The target is a thioredoxin family protein from Heliobacteriaceae, and the starting design is a nanobody (VHH) modelled against it.

Target sequence: MDLLRSSSFDKVIANHDVYVVKFYTNWCPDCIRTEKGFRELASAYGDKARFGTVDAEEAASLAQNHGVRGIPTVIVFRQGKEIKRLLSKDAKTKEQIDDFLQQVLI

Starting design: QVQLQESGGGLVQPGGSLRLSCAASGFTDDYSYDSWVRQAPGEGREWVSSISLGDGTIYYADSVKGRFTIARDNVKNTLYLLMDSLKSDDTAVYYCARGEIREFKKSWGQGTQVTVSS

This is the structural model for those sequences.
Amino acid sequence: MDLLRSSSFDKVIANHDVYVVKFYTNWCPDCIRTEKGFRELASAYGDKARFGTVDAEEAASLAQNHGVRGIPTVIVFRQGKEIKRLLSKDAKTKEQIDDFLQQVLI
Amino acid sequence: QVQLQESGGGLVQPGGSLRLSCAASGFTDDYSYDSWVRQAPGEGREWVSSISLGDGTIYYADSVKGRFTIARDNVKNTLYLLMDSLKSDDTAVYYCARGEIREFKKSWGQGTQVTVSS
């Protein structure tokens, strides 16, 4: 699971067929609670997508440019283009993120 | 900018109680979390509890569940931590913090000392 930075984000996303990104901060309680679950999902869906994270505090402009207004936010890209996102109100548990990934990746 | 000031710390015996307060000034929006974080001597910061200003969801670290209560008075813009059944390993400087989601930024108070000693 990749840690994406502003300088490499667009290139990394474009170089993979399907890429799943979680925008987070290390102080957001929902981000903290879903961290382990997201890593587990990255392993479980590893044959269908590449997974990465963005620290939105470090990369605030990147998060803002992608219209991220809540954390965590999970965005799925296909060939460098966003196809779907899961908003923070619906991303509070591993199970909610898993349901979203099933709908988008399967 | 949000300015945060903690108060209410002190010396207390094991089993005792304290109530911490954190007065906030400046802009507040519903895209924020208010948190308590503590730091014991020689250790890193440990997250204790948070409350969402948006939907009021409350979070506790396992080490404090059932003993500590977080609350917020929205009119006074004040965060509280009620600490019951205090133990010696609760001894720390307690900081309040606000995470502002729209700015992806965290602001900190200066801290208040809590000492639990027999």
């Amino acid at each position: 699971m990749d840690l994406l930075r502003s300088s490499s984000f667009d290139k990394v996303i474009a170089n993979h067929d399907v890429y799943v990104v979680k925008f987070y901060t290390n102080w957001c309680p929902d981000c903290i609670r879903t961290e382990k679950g997201f890593r587990e999902l990255a392993s479980a869906y590893g044959d269908k997508a590449r997974f990465g994270t963005v620290d939105a505090e470090e990369a605030a402009s990147l998060a803002q440019n992608h219209g991220v207004r809540g954390i965590p936010t999970v965005i799925v890209f296909r060939q460098g283009k966003e196809i779907k996102r899961l908003l923070s109100k619906d991303a509070k548990t591993k199970e909610q993120i898993d349901d979203f990934l099933q709908q988008v990746l399967i | 900018q949000v300015q945060l000031q903690e108060s209410g710390g002190g010396l207390v015996q094991p089993g005792g109680s304290l109530r911490l307060s954190c007065a906030a000034s400046g802009f507040t929006d519903d895209y924020s979390y208010d948190s308590w974080v503590r730091q014991a001597p020689g250790e890193g910061r440990e997250w204790v509890s948070s409350i969402s200003l948006g939907d009021g969801t409350i979070y506790y670290a396992d080490s404090v569940k059932g003993r500590f209560t977080i609350a917020r008075d929205n009119v006074k813009n004040t965060l509280y931590l009620l600490m019951d059944s205090l133990k010696s390993d609760d001894t720390a400087v307690y900081y309040c913090a606000r995470g502002e989601i729209r700015e992806f930024k965290k602001s900190w108070g200066q801290g208040t000392q809590v000492t639990v000693s027999s």

The nanobody sits over several target loops and the adjoining helices. Its Y33 (CDR1) rests on target P29, and its Y59 (CDR2) lies across target P29, D30 and R33. In CDR3, I101 meets target W27 and I71, K106 also meets W27, and F104 occupies a patch formed by target A56, A60, A63, V68 and I71.

Residues are numbered sequentially along each chain, without an antibody numbering scheme. All structures and binding outcomes here are computed, and none is measured.

## Mutant 1: Y59->K

This mutation replaces the binder tyrosine that covers target P29, D30 and R33. In the presence of Y59->K, predicted binding appears diminished relative to the starting design. The mutant has no reliable pose, but lysine probably lacks the flat surface that suits P29 and may be repelled by R33.

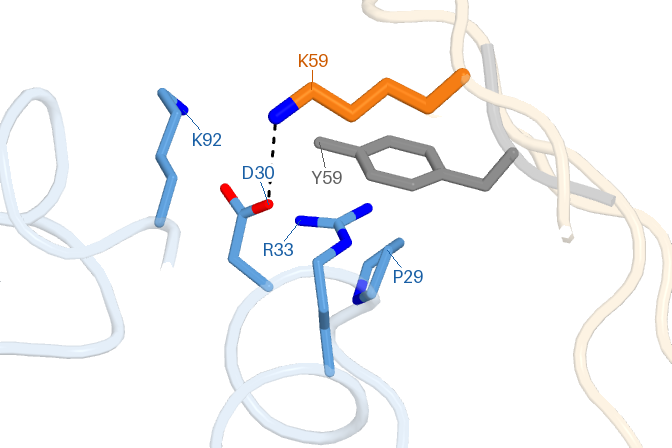
Y59->K beside target P29, D30 and R33, with the old side chain gray, the new one orange and target residues blue. In every panel, a dashed line is a polar contact in that particular model; the text follows the consensus of the predictions, so the two can differ.

## Mutant 2: F104->L and K106->R

Binder F104 fills the nonpolar patch around target A56 and V68, while K106 lies against target W27. Swapped into the running best, still the starting design, F104->L and K106->R impair predicted binding. The new contacts are uncertain. Leucine may fill the patch less completely, although the two mutations cannot be judged separately.

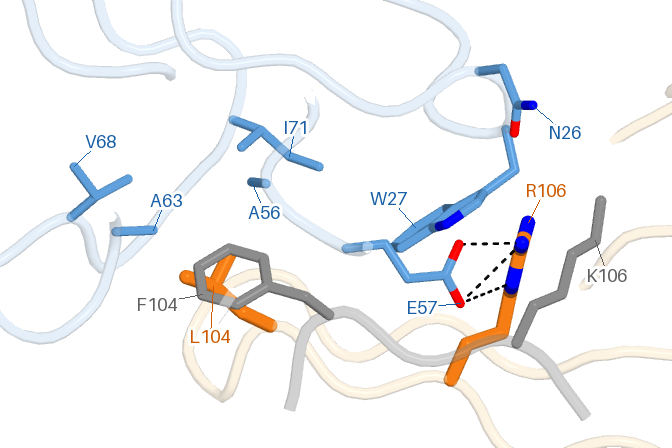
F104->L and K106->R with target W27, A56, E57, A63, V68 and I71.

## Mutant 3: G99->E

Binder G99, in CDR3, only grazes target W27. The G99->E mutant is classified by prediction as affinity-reducing and is set aside. No dependable pose emerges. A charged side chain may be hard to accommodate beside the tryptophan, or the loop may need the flexibility of glycine.

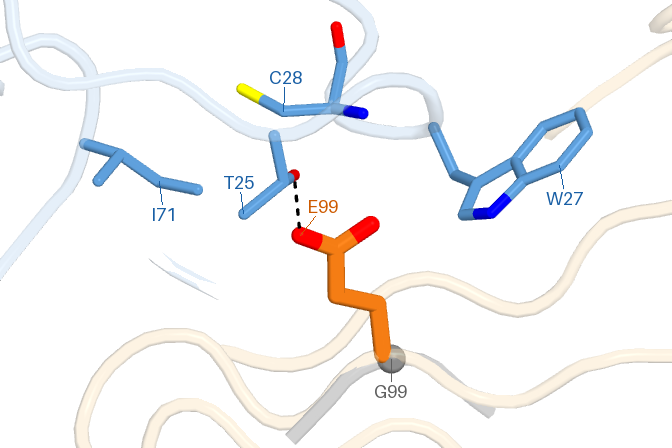
G99->E with target T25, W27, C28 and I71.

## Mutant 4: F104->L and K106->V

Leucine again replaces binder F104 in the nonpolar patch, now with valine replacing K106 against target W27. The pair is expected to leave the binder holding the target less tightly, so the starting design remains the running best. The mutant cannot be placed with confidence. Suspicion falls on F104->L, shared with mutant 2, but neither mutant isolates it.

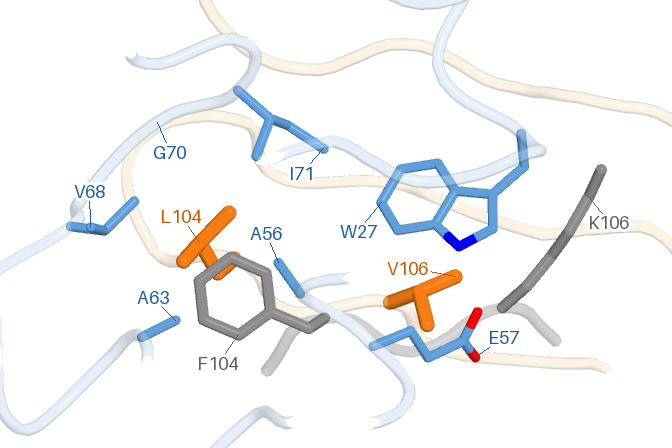
F104->L and K106->V with target W27, A56, E57, A63, V68 and I71.

## Mutant 5: I101->V

Binder I101 contacts target W27 and I71, and valine shortens it by one carbon. With I101->V, modelled binding appears enhanced, and this mutant becomes the running best. V101 touches the same two residues, so its contacts do not explain the gain. The smaller branched side chain may simply fit more comfortably.

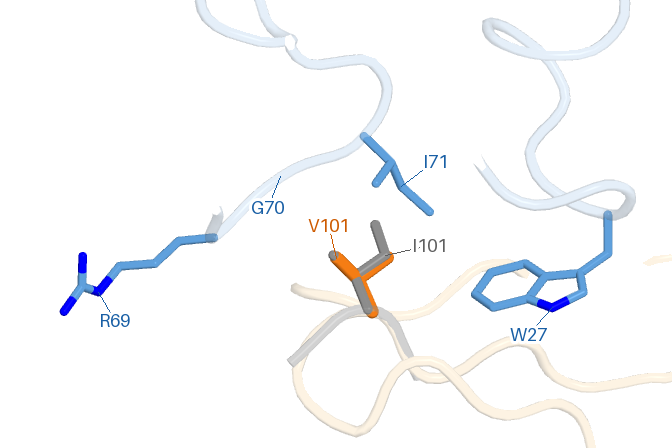
I101->V with target W27, R69, G70 and I71.

## Mutant 6: K105->Y

Binder K105, in CDR3, makes only glancing contact with target W27 and E57. Introduced into the running best, K105->Y severely impairs predicted binding and is dropped. Without a trustworthy pose, the cause is uncertain. The mutation may remove a favorable charge near E57 or add a ring too bulky for this position.

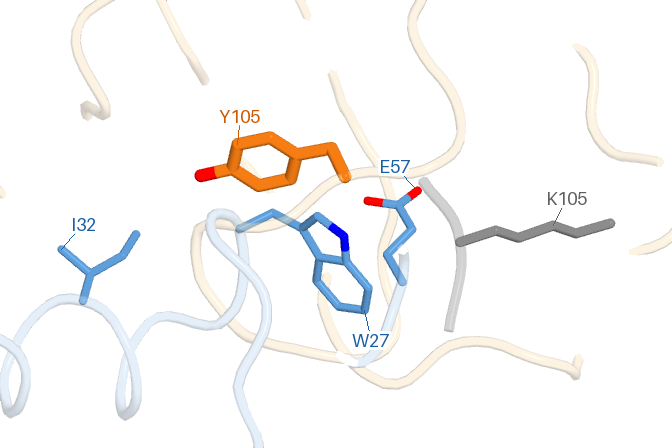
K105->Y laid onto the earlier design's pose, with target W27, I32 and E57.

## Mutant 7: Y59->N

In the running best, binder Y59 lies on target P29, D30 and R33 and also hydrogen-bonds to D30. The computed classification of Y59->N is strongly affinity-reducing, and tyrosine stays. The mutant's placement is unresolved. Asparagine can form hydrogen bonds, but it is probably too short to reach D30 or cover the same surface.

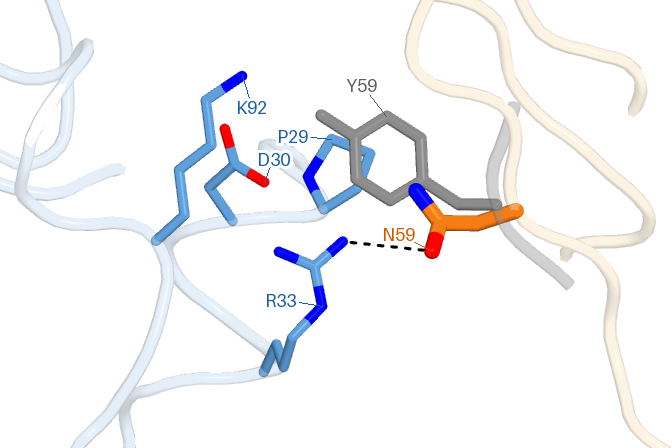
Y59->N with target P29, D30, R33 and K92.

## Mutant 8: Y59->R and F104->N

Two binder rings are replaced: Y59, on target P29, D30 and R33, and F104, here on target A56, A60, A63 and V68. Together, Y59->R and F104->N are predicted to leave the nanobody binding far less tightly, and neither is kept. No convincing complex is obtained. Arginine near R33 and a polar amide in the nonpolar patch could each contribute.

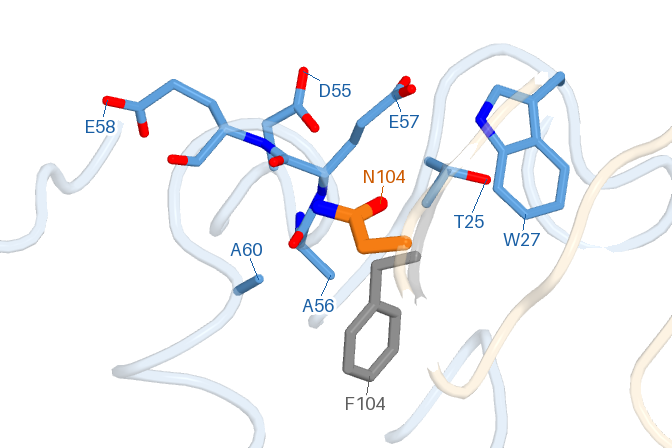
F104->N laid onto the earlier design's pose, with target T25, W27, A56, E57 and A60.

## Mutant 9: V101->I and K106->I

Binder V101 touches target W27 and I71, while K106 rests on W27 and forms a backbone hydrogen bond to target E57. In the presence of V101->I and K106->I, predicted binding appears enhanced, giving a new running best. Both positions retain their contacts.

Because position 101 has reverted, this mutant differs from the starting design only by K106->I, which therefore accounts for its advantage over that design. An uncharged side chain may be better tolerated beside W27.

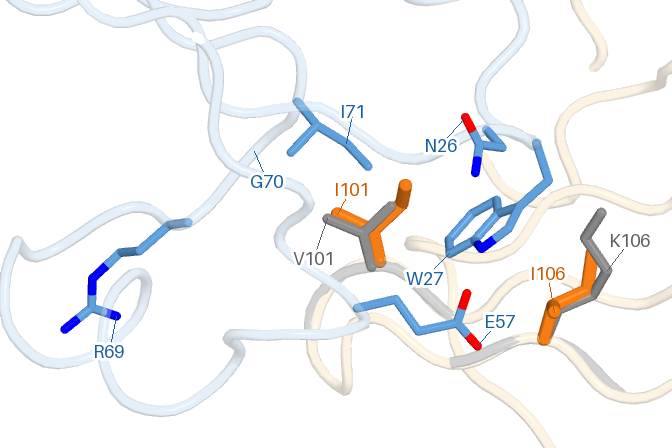
V101->I and K106->I with target W27, E57, G70 and I71.

## Mutant 10: I101->V

The restored binder I101 again lies against target W27 and I71. Swapped into the running best, I101->V boosts computed binding and is carried forward with I106. Valine keeps both contacts and adds target G70, suggesting that the shorter side chain lets CDR3 settle closer to that loop. The preference for valine thus holds with either lysine or isoleucine at binder position 106.

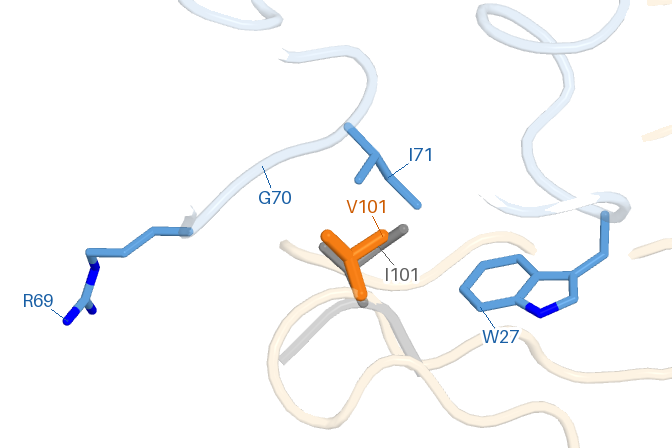
I101->V with target W27, R69, G70 and I71.

## Mutant 11: I106->Q

Binder I106 leans on target W27. The I106->Q mutant is classified as roughly affinity-neutral in the prediction, and isoleucine is retained. Q106 also lies against W27 and makes a backbone hydrogen bond to target E57. Since polar glutamine serves about as well, the earlier gain here may owe more to removing lysine's charge than to adding hydrophobic surface.

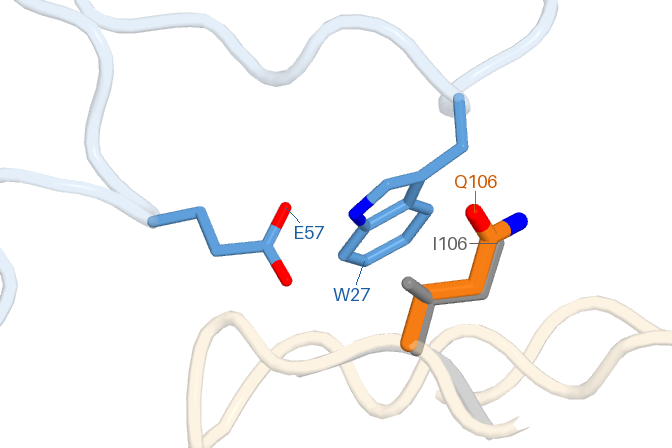
I106->Q with target W27 and E57.

## Mutant 12: Y59->K

With V101 and I106 in place, binder Y59 still spans target P29, D30 and R33 and hydrogen-bonds to D30. Y59->K is expected to leave the nanobody binding much less tightly and is discarded. As in mutant 1, the pose is unreliable. The CDR3 mutations apparently cannot compensate for losing the ring and its hydroxyl.

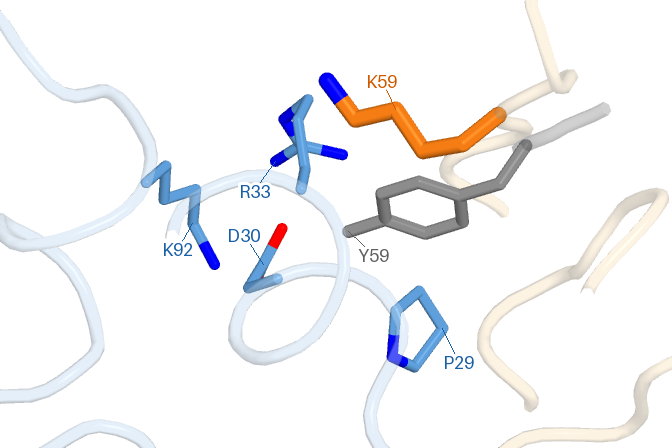
Y59->K with target P29, D30, R33 and K92.

## Mutant 13: E103->T

Binder E103, in CDR3, has no consistent contact with the target. With E103->T, predicted binding appears enhanced, and the mutation joins the running best.

T103 itself only brushes target A60, but its neighbors change. Binder F104 gains contact with target T25 and a backbone hydrogen bond to target W27, while V101 loses contact with target I71. The benefit is probably indirect, through a reseating of the loop. Removing a negative charge near an acidic stretch of the target may also help.

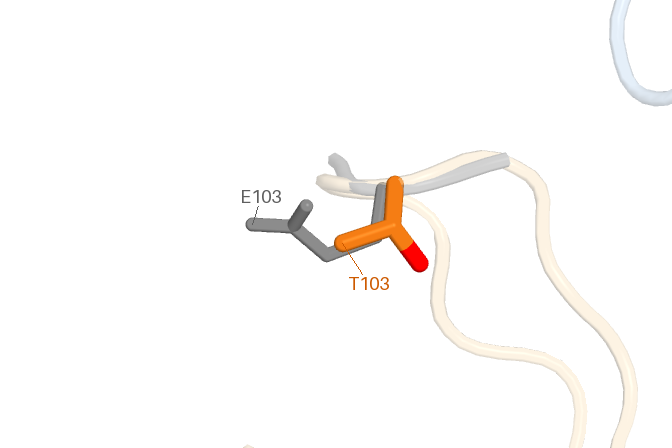
E103->T, with no target residue near enough to be drawn.

## Mutant 14: I106->Q

In the T103 background, binder I106 contacts target W27 and has a backbone hydrogen bond to target E57. Placed in the running best, I106->Q does not appreciably alter modelled binding, so I106 remains. Glutamine preserves both interactions, consistent with a hydrogen bond that needs no particular side chain and a tryptophan that accepts either neutral partner.

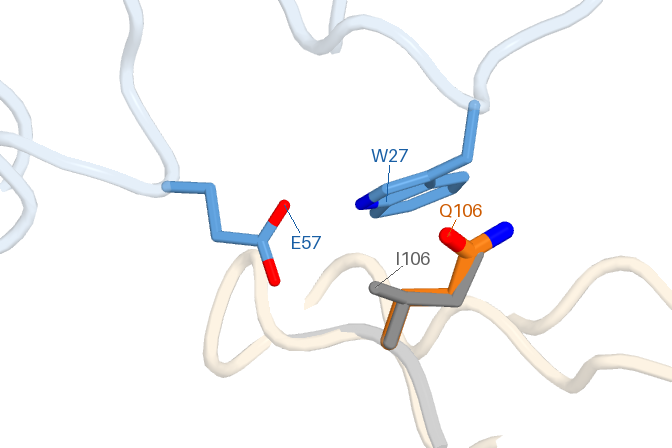
I106->Q beside target W27 and E57.

## Mutant 15: Y31->Q and F104->Y

Binder Y31, in CDR1, lightly touches target R69, G70 and S88. Binder F104 contacts target T25, A56, A60, A63, V68 and I71, with a backbone hydrogen bond to W27. The predicted classification of Y31->Q with F104->Y is approximately affinity-neutral, and the running best is unchanged.

Q31 grazes only R69. Y104 keeps the W27 bond and the alanine contacts, adds target Q64 and hydrogen-bonds to the V68 backbone, but no longer packs against T25, V68 or I71. Binder V101 also loses W27. Gains and losses may cancel, although neither mutation is tested alone.

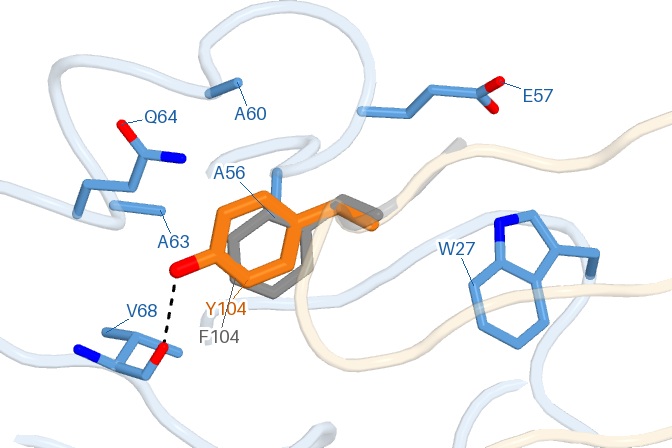
F104->Y with target W27, A56, A60, A63, Q64 and V68.

## Mutant 16: Y33->L

Binder Y33 sits against target P29. Y33->L is predicted to leave the binder holding the target far less tightly and is not adopted. L33 touches both P29 and target W27, and binder W47 gains P29, but binder S50 loses P29 and V101 loses W27. Aromatic rings often stack well on proline, so leucine may be a poorer partner that also disturbs the surrounding fit.

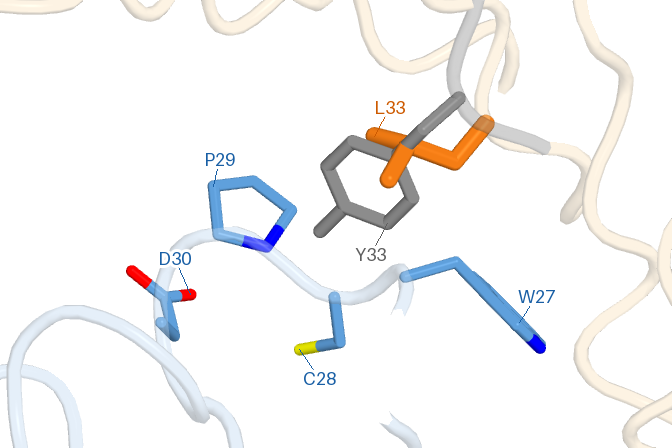
Y33->L with target W27, C28, P29 and D30.

## The overall best design

Mutant 13 is the overall best. It carries I101->V, E103->T and K106->I, has a confidently modelled interface, and is predicted to bind far better than the starting design.

Final sequence: QVQLQESGGGLVQPGGSLRLSCAASGFTDDYSYDSWVRQAPGEGREWVSSISLGDGTIYYADSVKGRFTIARDNVKNTLYLLMDSLKSDDTAVYYCARGEVRTFKISWGQGTQVTVSS

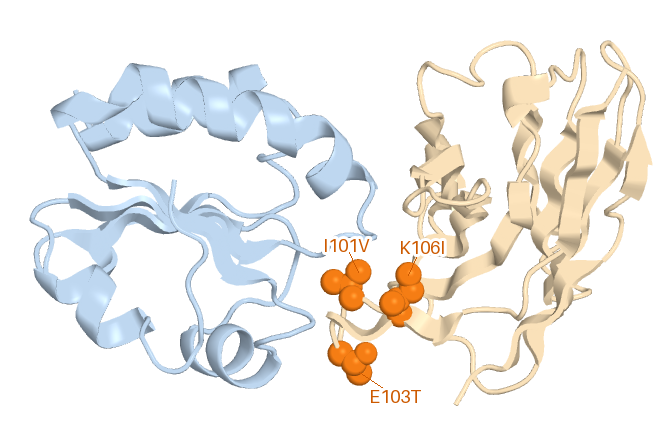
The whole final complex, with the target pale blue, the binder pale orange and the side chains that differ from the start as orange spheres.

## What this target wants from a binder

The predictions favor aromatic side chains on two neighboring target surfaces. Around target P29, these are binder Y33 and Y59, with Y59 also reaching target R33 and hydrogen-bonding to D30. Binder S50 and framework W47 support them by contacting target P29 and I32, respectively. In the nonpolar patch around target A56, A60, A63 and V68, binder position 104 appears to suit phenylalanine or perhaps tyrosine, though all the evidence there comes from double mutants.

Around target W27, the predictions favor a compact valine at binder position 101 and an uncharged isoleucine or glutamine at 106. Backbone hydrogen bonds link binder 104 to target W27 and binder 106 to target E57. Threonine is preferred to glutamate at binder 103, probably for its effect on the loop.

The predictions argue against lysine or asparagine at binder position 59, leucine at 33, glutamate at 99 and tyrosine at 105. Leucine or asparagine at 104 and arginine at 59 are also suspect, although they are seen only in combination. Even lightly contacting binder residues, such as G99 and K105, should not be assumed free to change.